Substitutions in a minibinder against Thermococcus PqqD

The target is coenzyme PQQ synthesis protein D (PqqD) from an unclassified Thermococcus: MEWIYSKKPKVVEGIIAIEEEGKMKLFNPTTGKKHVLNTTGKYIFQLCDGEKTVEDIWKLVVRDFNCSNIKKVKEDVCRFLYLLAKRGYIEFKE

The starting binder has 63 residues: PLEEAYGLRELDDERASRAFRAIVRKYAHRLSPAMIEVFRRFLNGELDSDEAYREFVRAVEAQ

Computed backbone of the complex, before any changes:
């Protein structure tokens, strides 16, 4: 899993994202599916710009949410990004 | 649950209609305030995908 940390997640073109009361609702016109993200998920999703690495992202989560369990944050961020990719919302760039 | 930690939750099981999906793909990069309101209503369950399609077409025409 070392190689995932250097990948650069990027939101897929054409994904619709609407912010509402600290959450974010997503629609993928390719899959036709709808999802909702909570505050933390929204924060991570908005960092998926194709320029920040997975490593950059988990470090920002640790910093901005004052997390003490860094190993758990690394694992949770990676798993979350994988789930976003599985649902067609992001892709991992080199 | 993991969804509550980072909150990726599916809103419903039904896929949006092909017509709505196609027009959304065409305009996804140029969303007007009226189009955003259609999406808000659609994502909140106030409109089904056929209703959302008709409202989106009206929003496109109002640009």
């Amino acid at each position: 899993m070392e190689w995932i940390y250097s990948k650069k997640p990027k939101v897929v073109e054409g994904i619709i994202a609407i912010e509402e009361e600290g959450k974010m609702k997503l629609f993928n016109p390719t899959t036709g599916k709808k999802h909702v993200l909570n505050t933390t998920g929204k924060y991570i999703f908005q960092l998926c710009d194709g320029e920040k690495t997975v490593e950059d992202i988990w470090k920002l989560v640790v910093r901005d949410f004052n997390c003490s369990n860094i190993k758990k944050v690394k694992e949770d961020v990676c798993r979350f990004l994988y789930l976003l990719a599985k649902r067609g919302y992001i892709e991992f760039k080199e | 649950p993991l969804e509550e930690a980072y909150g990726l939750r599916e809103l419903d099981d039904e896929r949006a209609s092909r017509a709505f999906r196609a027009i959304v793909r065409k305009y996804a990069h140029r969303l007007s305030p009226a189009m955003i309101e259609v999406f808000r209503r659609f994502l909140n369950g106030e409109l089904d995908s056929d209703e959302a399609y008709r409202e989106f077409v009206r929003a496109v025409e109002a640009q």

The site spans two regions of the target. The binder's N-terminal segment lies against helices bearing target Thr40, Phe80 and Leu83, then pairs with the target strand at Lys34 to Val36. Two binder helices cover the surface around target Ile16, Phe27 and Pro29. All structures and binding effects here are computed, not measured, and may be mistaken.

Each round alters the parent sequence, meaning the best design so far. Residues belong to the binder unless identified as the target's.

1. True or false: relative to the parent sequence, L8M+R40L is predicted to favor binding. False; it strongly disfavors predicted binding. Met8 meets the same target residues as leucine (His35, Leu37, Leu83 and Leu84), and Leu40 rests against target Ile18, which arginine only grazed. These modest contact changes do not explain the drop.

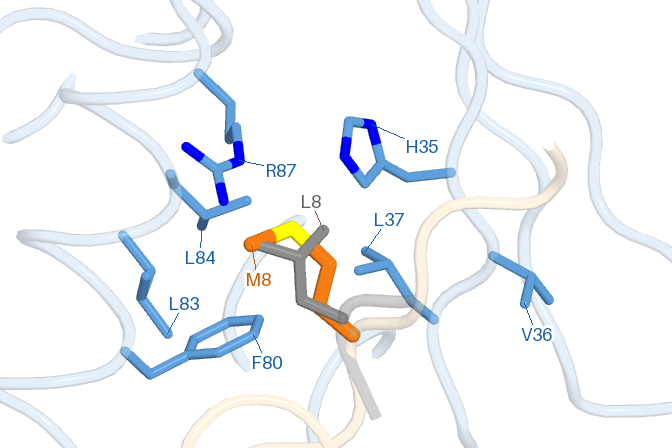
L8M near target His35, Leu37, Leu83 and Leu84, with the old side chain gray, the new one orange and target residues blue. Throughout, dashed lines are the polar contacts of just the one model drawn; the text goes by what most predictions agree on, which may be fewer bonds.

2. Is G7L+F20L likely to make the binder stickier? No, predicted binding is about unchanged, and the parent stays. Leu7 gains a backbone hydrogen bond with target Asn38 and reaches target Thr40, Gly41 and Phe80. However, Tyr6 loses part of its footing on those helices, and Leu20 gives up phenylalanine's contact with target Phe27. Gains and losses may cancel.

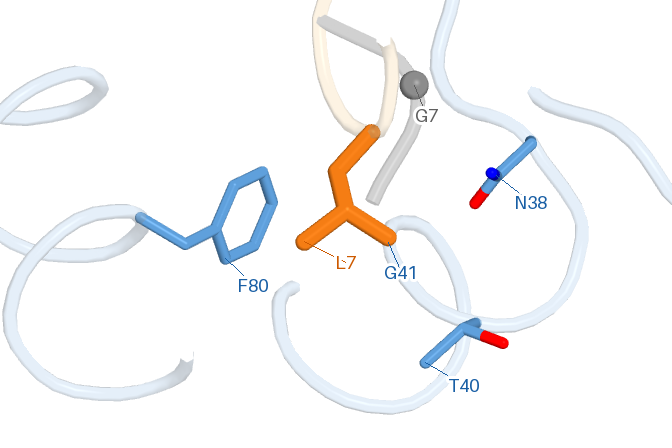
G7L beside target Asn38, Thr40, Gly41 and Phe80.

3. Is the R9H+R21Y variant a weaker or stronger partner for the target? Much weaker, the prediction suggests, with no reliable placement of the binder. In the parent, Arg9 pairs with target Val36, and Arg21 hydrogen-bonds to the backbone of target Pro29 and Thr30. Rings may replace these long, flexible side chains poorly, though either substitution could be responsible.

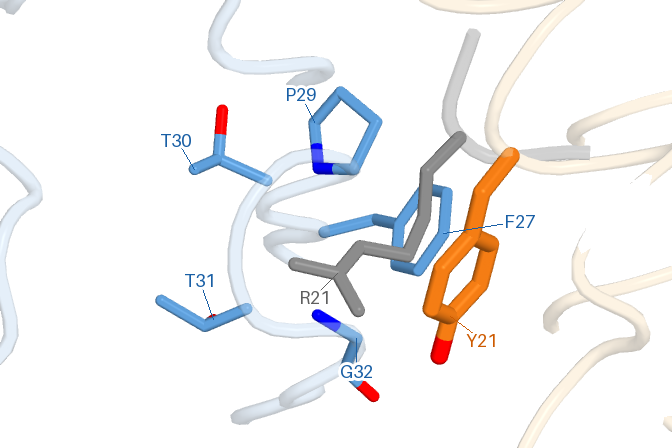
R21Y with target Phe27, Pro29, Thr30 and Gly32.

4. True or false: R9K+F20Y+R40H would favor modelled binding. False; it is heavily disfavored. The parent residues lie by target Val36, Phe27 and, loosely, Ile18, respectively. Although lysine keeps the charge and tyrosine the ring, the modelled complex is too uncertain to show what becomes of those contacts.

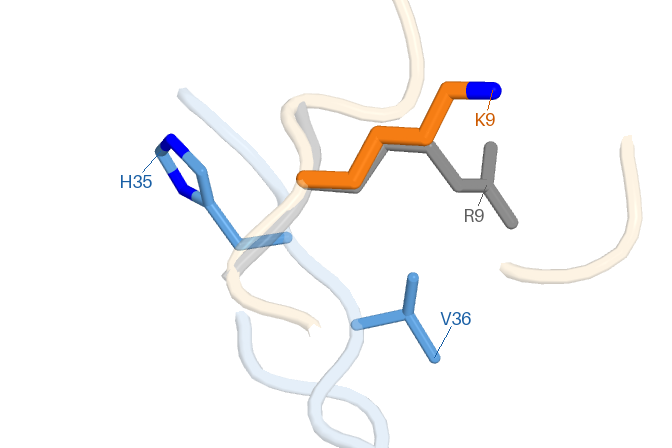
R9K with target His35 and Val36.

5. Is R15E+R21N expected to make the binder stickier? No, far less sticky in the prediction. Glu15 removes a like-charge pairing with target Lys33 but loses a hydrogen bond to the backbone of target Thr31. Asn21 still touches target Pro29, yet arginine's hydrogen bonds to that loop disappear. Asparagine is probably too short to reach the carbonyls.

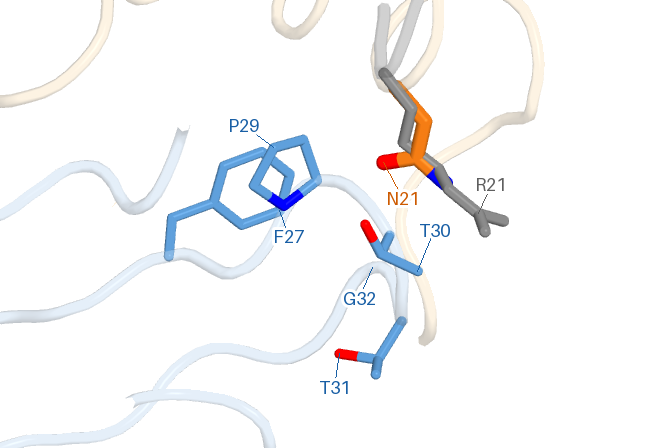
R21N beside the target loop from Pro29 to Gly32.

6. Is A16V+F20V a weaker or stronger partner? Far weaker, as computed, and no dependable bound arrangement emerges. In the parent, Ala16 and Phe20 both touch target Phe27, and Ala16 shares a backbone hydrogen bond with target Gly32. Branched valine may crowd position 16, but its effect cannot be separated from losing the ring at 20.

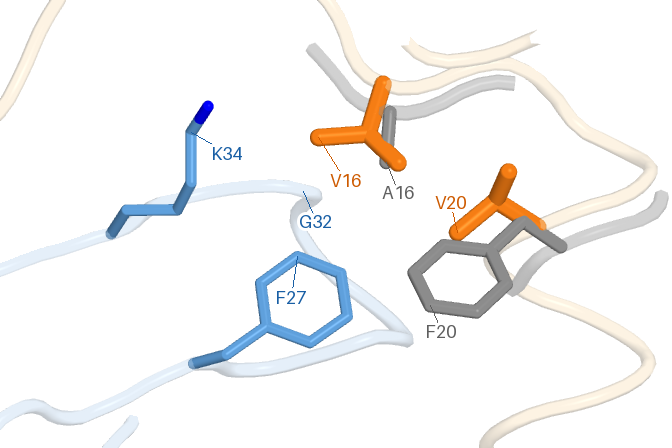
A16V+F20V with target Phe27, Gly32 and Lys34.

7. True or false: R9Q+R15H is predicted to favor binding. False; it disfavors it. Gln9 keeps the backbone pairing with target Val36 but no longer leans against that residue. His15 leaves target Thr31 to Lys33, and nearby Asp13 and Ala16 lose backbone hydrogen bonds, suggesting that this whole stretch sits more loosely.

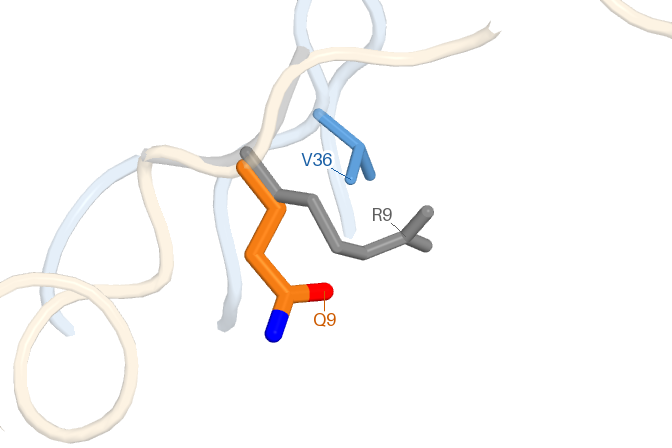
R9Q beside target Val36.

8. Is E4Q+R25Q+R40K likely to make the binder stickier? No, modelled binding stays about level, so the parent is retained. Gln4, like glutamate, only brushes target Asn38, while Lys40 settles against target Ile18. Gln25 preserves arginine's contact with target Pro29 and hydrogen bond to target Thr30, so a charge seems unnecessary there.

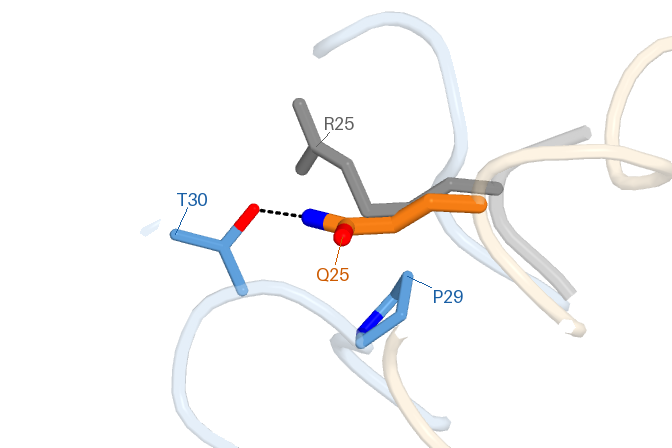
R25Q beside target Pro29 and Thr30.

9. Is R18E+F39L a weaker or stronger partner? Stronger, by prediction, and it becomes the parent sequence. Leu39 keeps phenylalanine's contacts with target Ile16 and Phe27 but releases target Ile18. Arg40 now meets target Ile18 and Glu20, and Leu43 reaches target Phe27, although Asp13 and Ala16 lose backbone hydrogen bonds. The smaller leucine may let its helix seat better. Position 18 has no lasting contact before or after, but its charge reversal could also contribute.

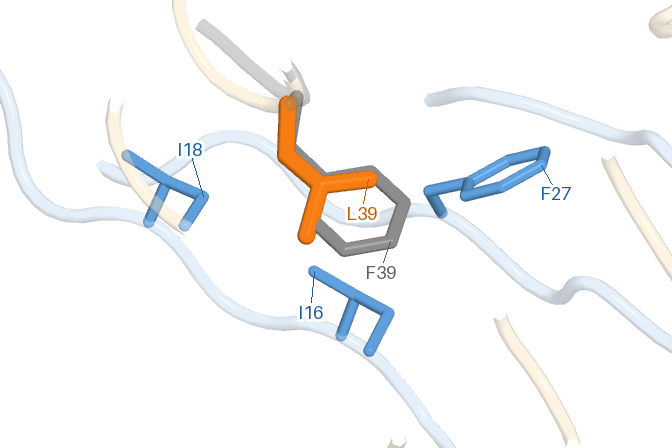
F39L among target Ile16, Ile18 and Phe27.

10. True or false: relative to the new parent, R21N+A28E would favor computed binding. False; it disfavors it sharply. Glu28 touches target Gly14 just as alanine did, whereas Asn21 again forfeits the hydrogen bonds to the backbone of target Pro29 and Thr30. The parallel with round 5 implicates R21N, although it is never tested alone.

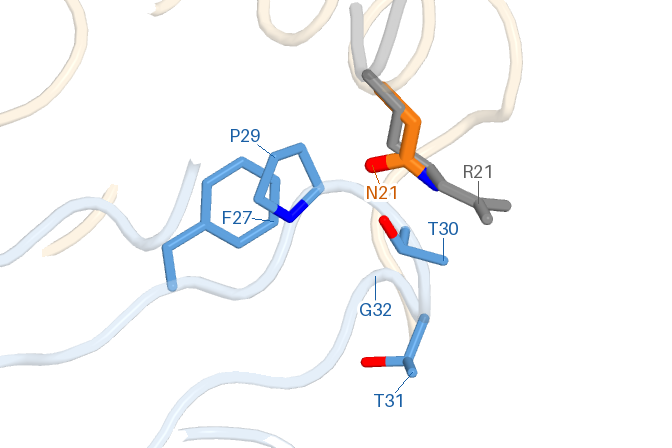
R21N with target Pro29, Thr30, Thr31 and Gly32.

11. Is D13E+A16K likely to make the binder stickier? No, it is predicted to be much less sticky. Glu13 gains contact with target Lys33, but Lys16 abandons alanine's place against target Phe27, and Leu39 loses that ring too. A long, charged side chain plausibly fits badly where a methyl group sat.

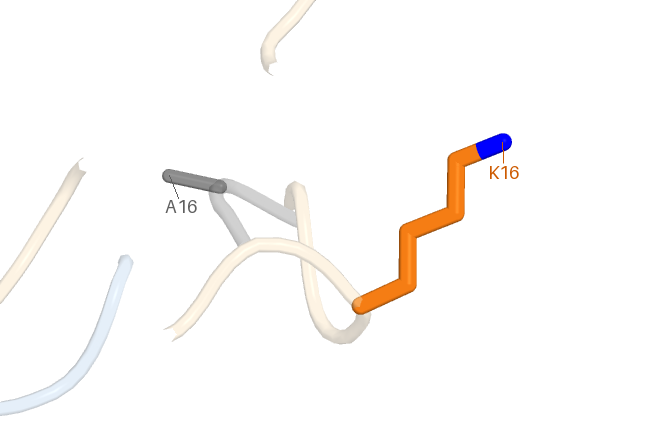
A16K, with the old binder laid onto the new pose and no target residue near enough to draw.

12. Is G7L+V24I a weaker or stronger partner? Much weaker, in the model. Ile24 retains valine's contacts with target Ile16, Phe27 and Pro29. Leu7 again reaches target Thr40 as Tyr6 loses it, but now lacks the backbone bond to target Asn38, and Ala5 loses its own bond there. Since G7L was tolerated in round 2, these missing bonds or the extra bulk at 24 may explain the difference.

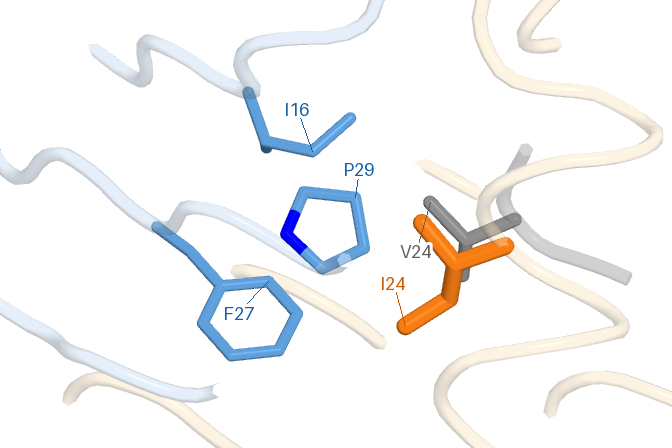
V24I among target Ile16, Phe27 and Pro29.

13. True or false: P1Q+R15P is predicted to favor binding. True, and both substitutions are carried forward. Position 1 remains free of the target. Pro15 nestles against target Gly32, which arginine only skimmed in the parent, and Ala16 regains its backbone hydrogen bond to that glycine. Proline's restricted backbone may hold the loop in a suitable shape.

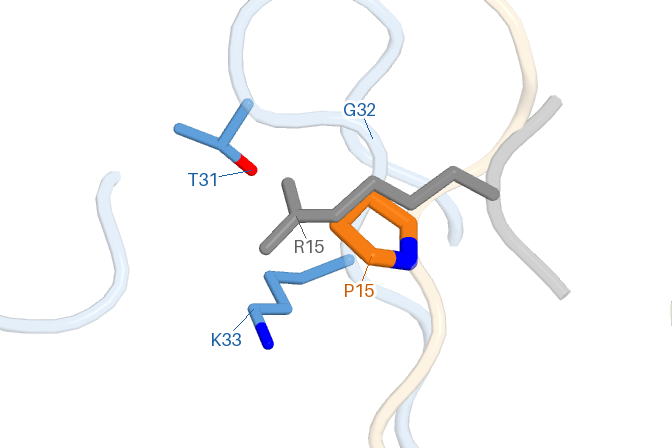
R15P beside target Thr31, Gly32 and Lys33.

14. Is Y6F+R25K+F42Y likely to make the binder stickier? No, computed binding is much the same, and the parent stands. Phe6 spreads further over the target helices than tyrosine did and bonds through its backbone to target Asn38, while Tyr42 adds a hydrogen bond to target Lys34. Perhaps offsetting this, Lys25 drops arginine's bond to target Pro29, and Pro15 and Ala16 release target Gly32.

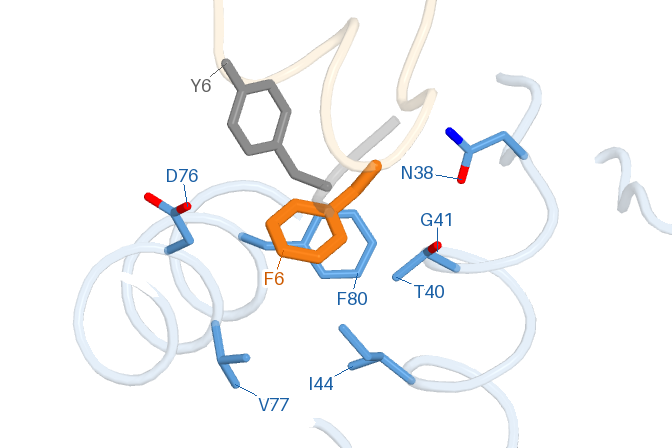
Y6F with target Asn38, Thr40, Ile44 and Phe80.

15. Is G7V+L43Q a weaker or stronger partner? Weaker, the prediction indicates. Val7 engages the target as little as glycine did. Gln43 gains a hydrogen bond to the backbone of target Lys25 but loses leucine's contacts with target Ile18 and Lys34. The polar bond may not repay the lost nonpolar packing, though valine could also strain its loop.

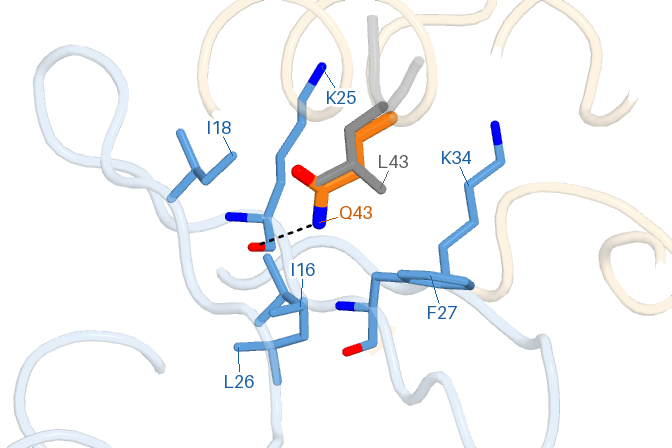
L43Q with target Ile18, Lys25, Phe27 and Lys34.

16. True or false: L2Q+P15S would favor modelled binding. False; it is essentially unaffected, and neither substitution is kept. Gln2 loses only a glancing contact with target Asp76. Ser15 leaves target Gly32 and Ala16 loses its bond there, but a new salt bridge from Glu4 to target Arg79 may compensate.

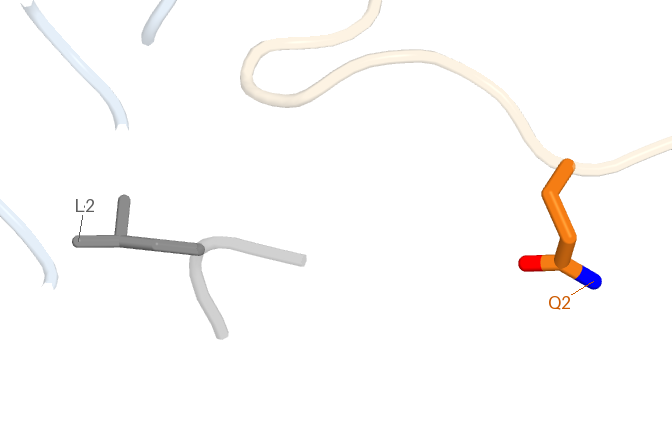
L2Q, with the old binder overlaid on the new pose and no target residue within drawing range.

17. Is L8I+D12W likely to make the binder stickier? No, it is expected to be less sticky. Ile8 keeps most of leucine's neighbors but misses target Leu84, perhaps because it branches closer to the backbone. Trp12 gives up aspartate's salt bridge with target Lys34 without a replacement, and Pro15 and Ala16 detach from target Gly32. Either substitution could account for the decline.

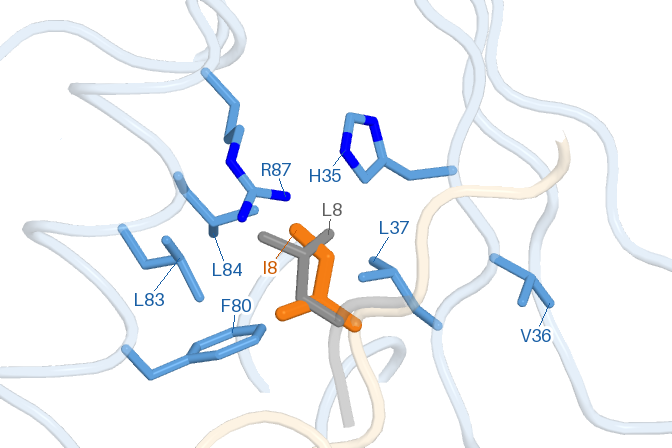
L8I with target His35, Leu37, Phe80, Leu83 and Leu84.

18. Is L2P+E4S+D12G a weaker or stronger partner? Stronger, as predicted, and it becomes the parent sequence. Pro2 makes no lasting contact, Ser4 loses a backbone bond to target Asn38, and Gly12 loses the salt bridge with target Lys34. The gains lie elsewhere: Tyr6 reaches target Gly41 and Val77, and Leu8 forms a backbone hydrogen bond with target Val36. Together, the substitutions may let this segment lie more snugly along the target.

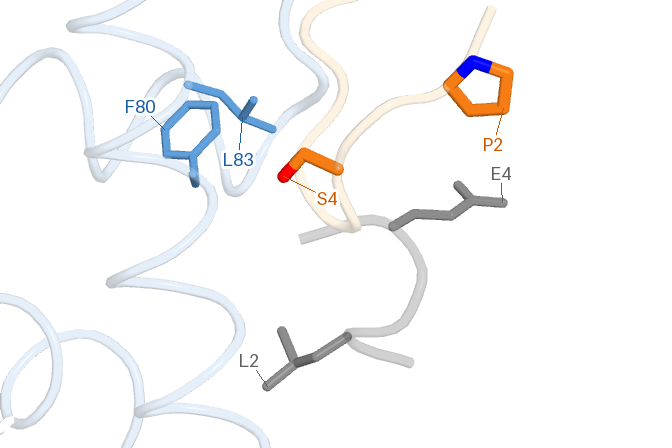
L2P+E4S near target Phe80 and Leu83, with the old binder laid onto the new pose.

19. True or false: A5E+A16Y is predicted to favor binding. False; it disfavors it. Glu5 keeps the backbone bond to target Asn38 but brings a negative charge near target Asp76, which alanine simply touched. Tyr16 trades target Phe27 for target Gly32 and Lys34, while Arg21 loses its bond to target Pro29. Both repulsion and crowding are plausible.

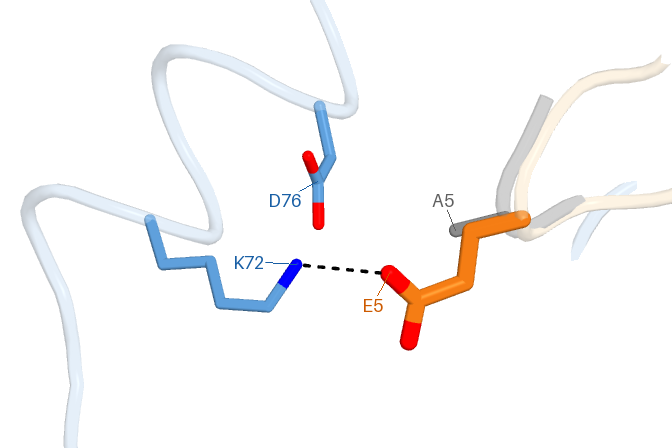
A5E near target Lys72 and Asp76.

The best design comes from round 18, carries P1Q+L2P+E4S+D12G+R15P+R18E+F39L, and is predicted to bind far better than the start, with a confidently modelled interface: QPESAYGLRELGDEPASEAFRAIVRKYAHRLSPAMIEVLRRFLNGELDSDEAYREFVRAVEAQ

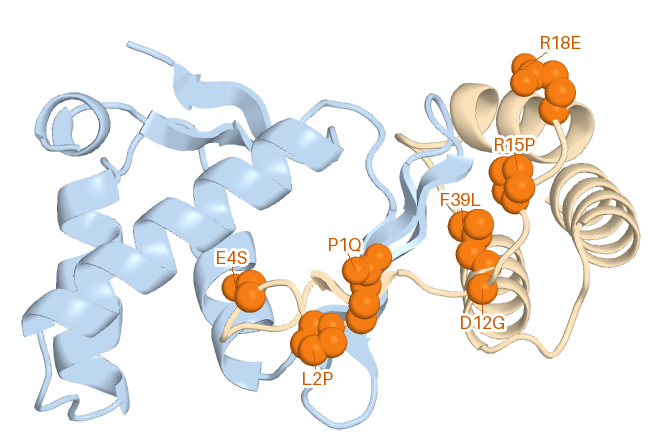
The whole final complex, with the target pale blue, the binder pale orange and side chains that differ from the start as orange spheres.

Because every round combines substitutions, preferences at single positions are inferences. Along the target's helices and adjoining strand, the predictions favor an aromatic ring at 6, either tyrosine or phenylalanine, and leucine at 8 against target Leu37, Leu83 and Leu84. Leu8, Arg9 and Leu11 supply backbone pairing with target Val36 and Lys34.

Around target Phe27, they favor a closely fitted nonpolar surface: small Ala16, aliphatic Val24, Leu39 and Leu43, and a ring at 42. Phe20 joins this surface, though leucine is tolerated there in one combination. Position 21 appears to need arginine's reach and hydrogen-bond donors for the backbone of target Pro29 and Thr30. In the binder's connecting loop, Gly12 and Pro15 accompany improvements, suggesting that shape matters more there than charge.

The predictions count against designs that replace Arg21, Arg9 or Leu8, or enlarge Ala16. On thinner evidence, they also discourage extra bulk at 24, a polar side chain at 43, and an acidic one at 5 beside target Asp76.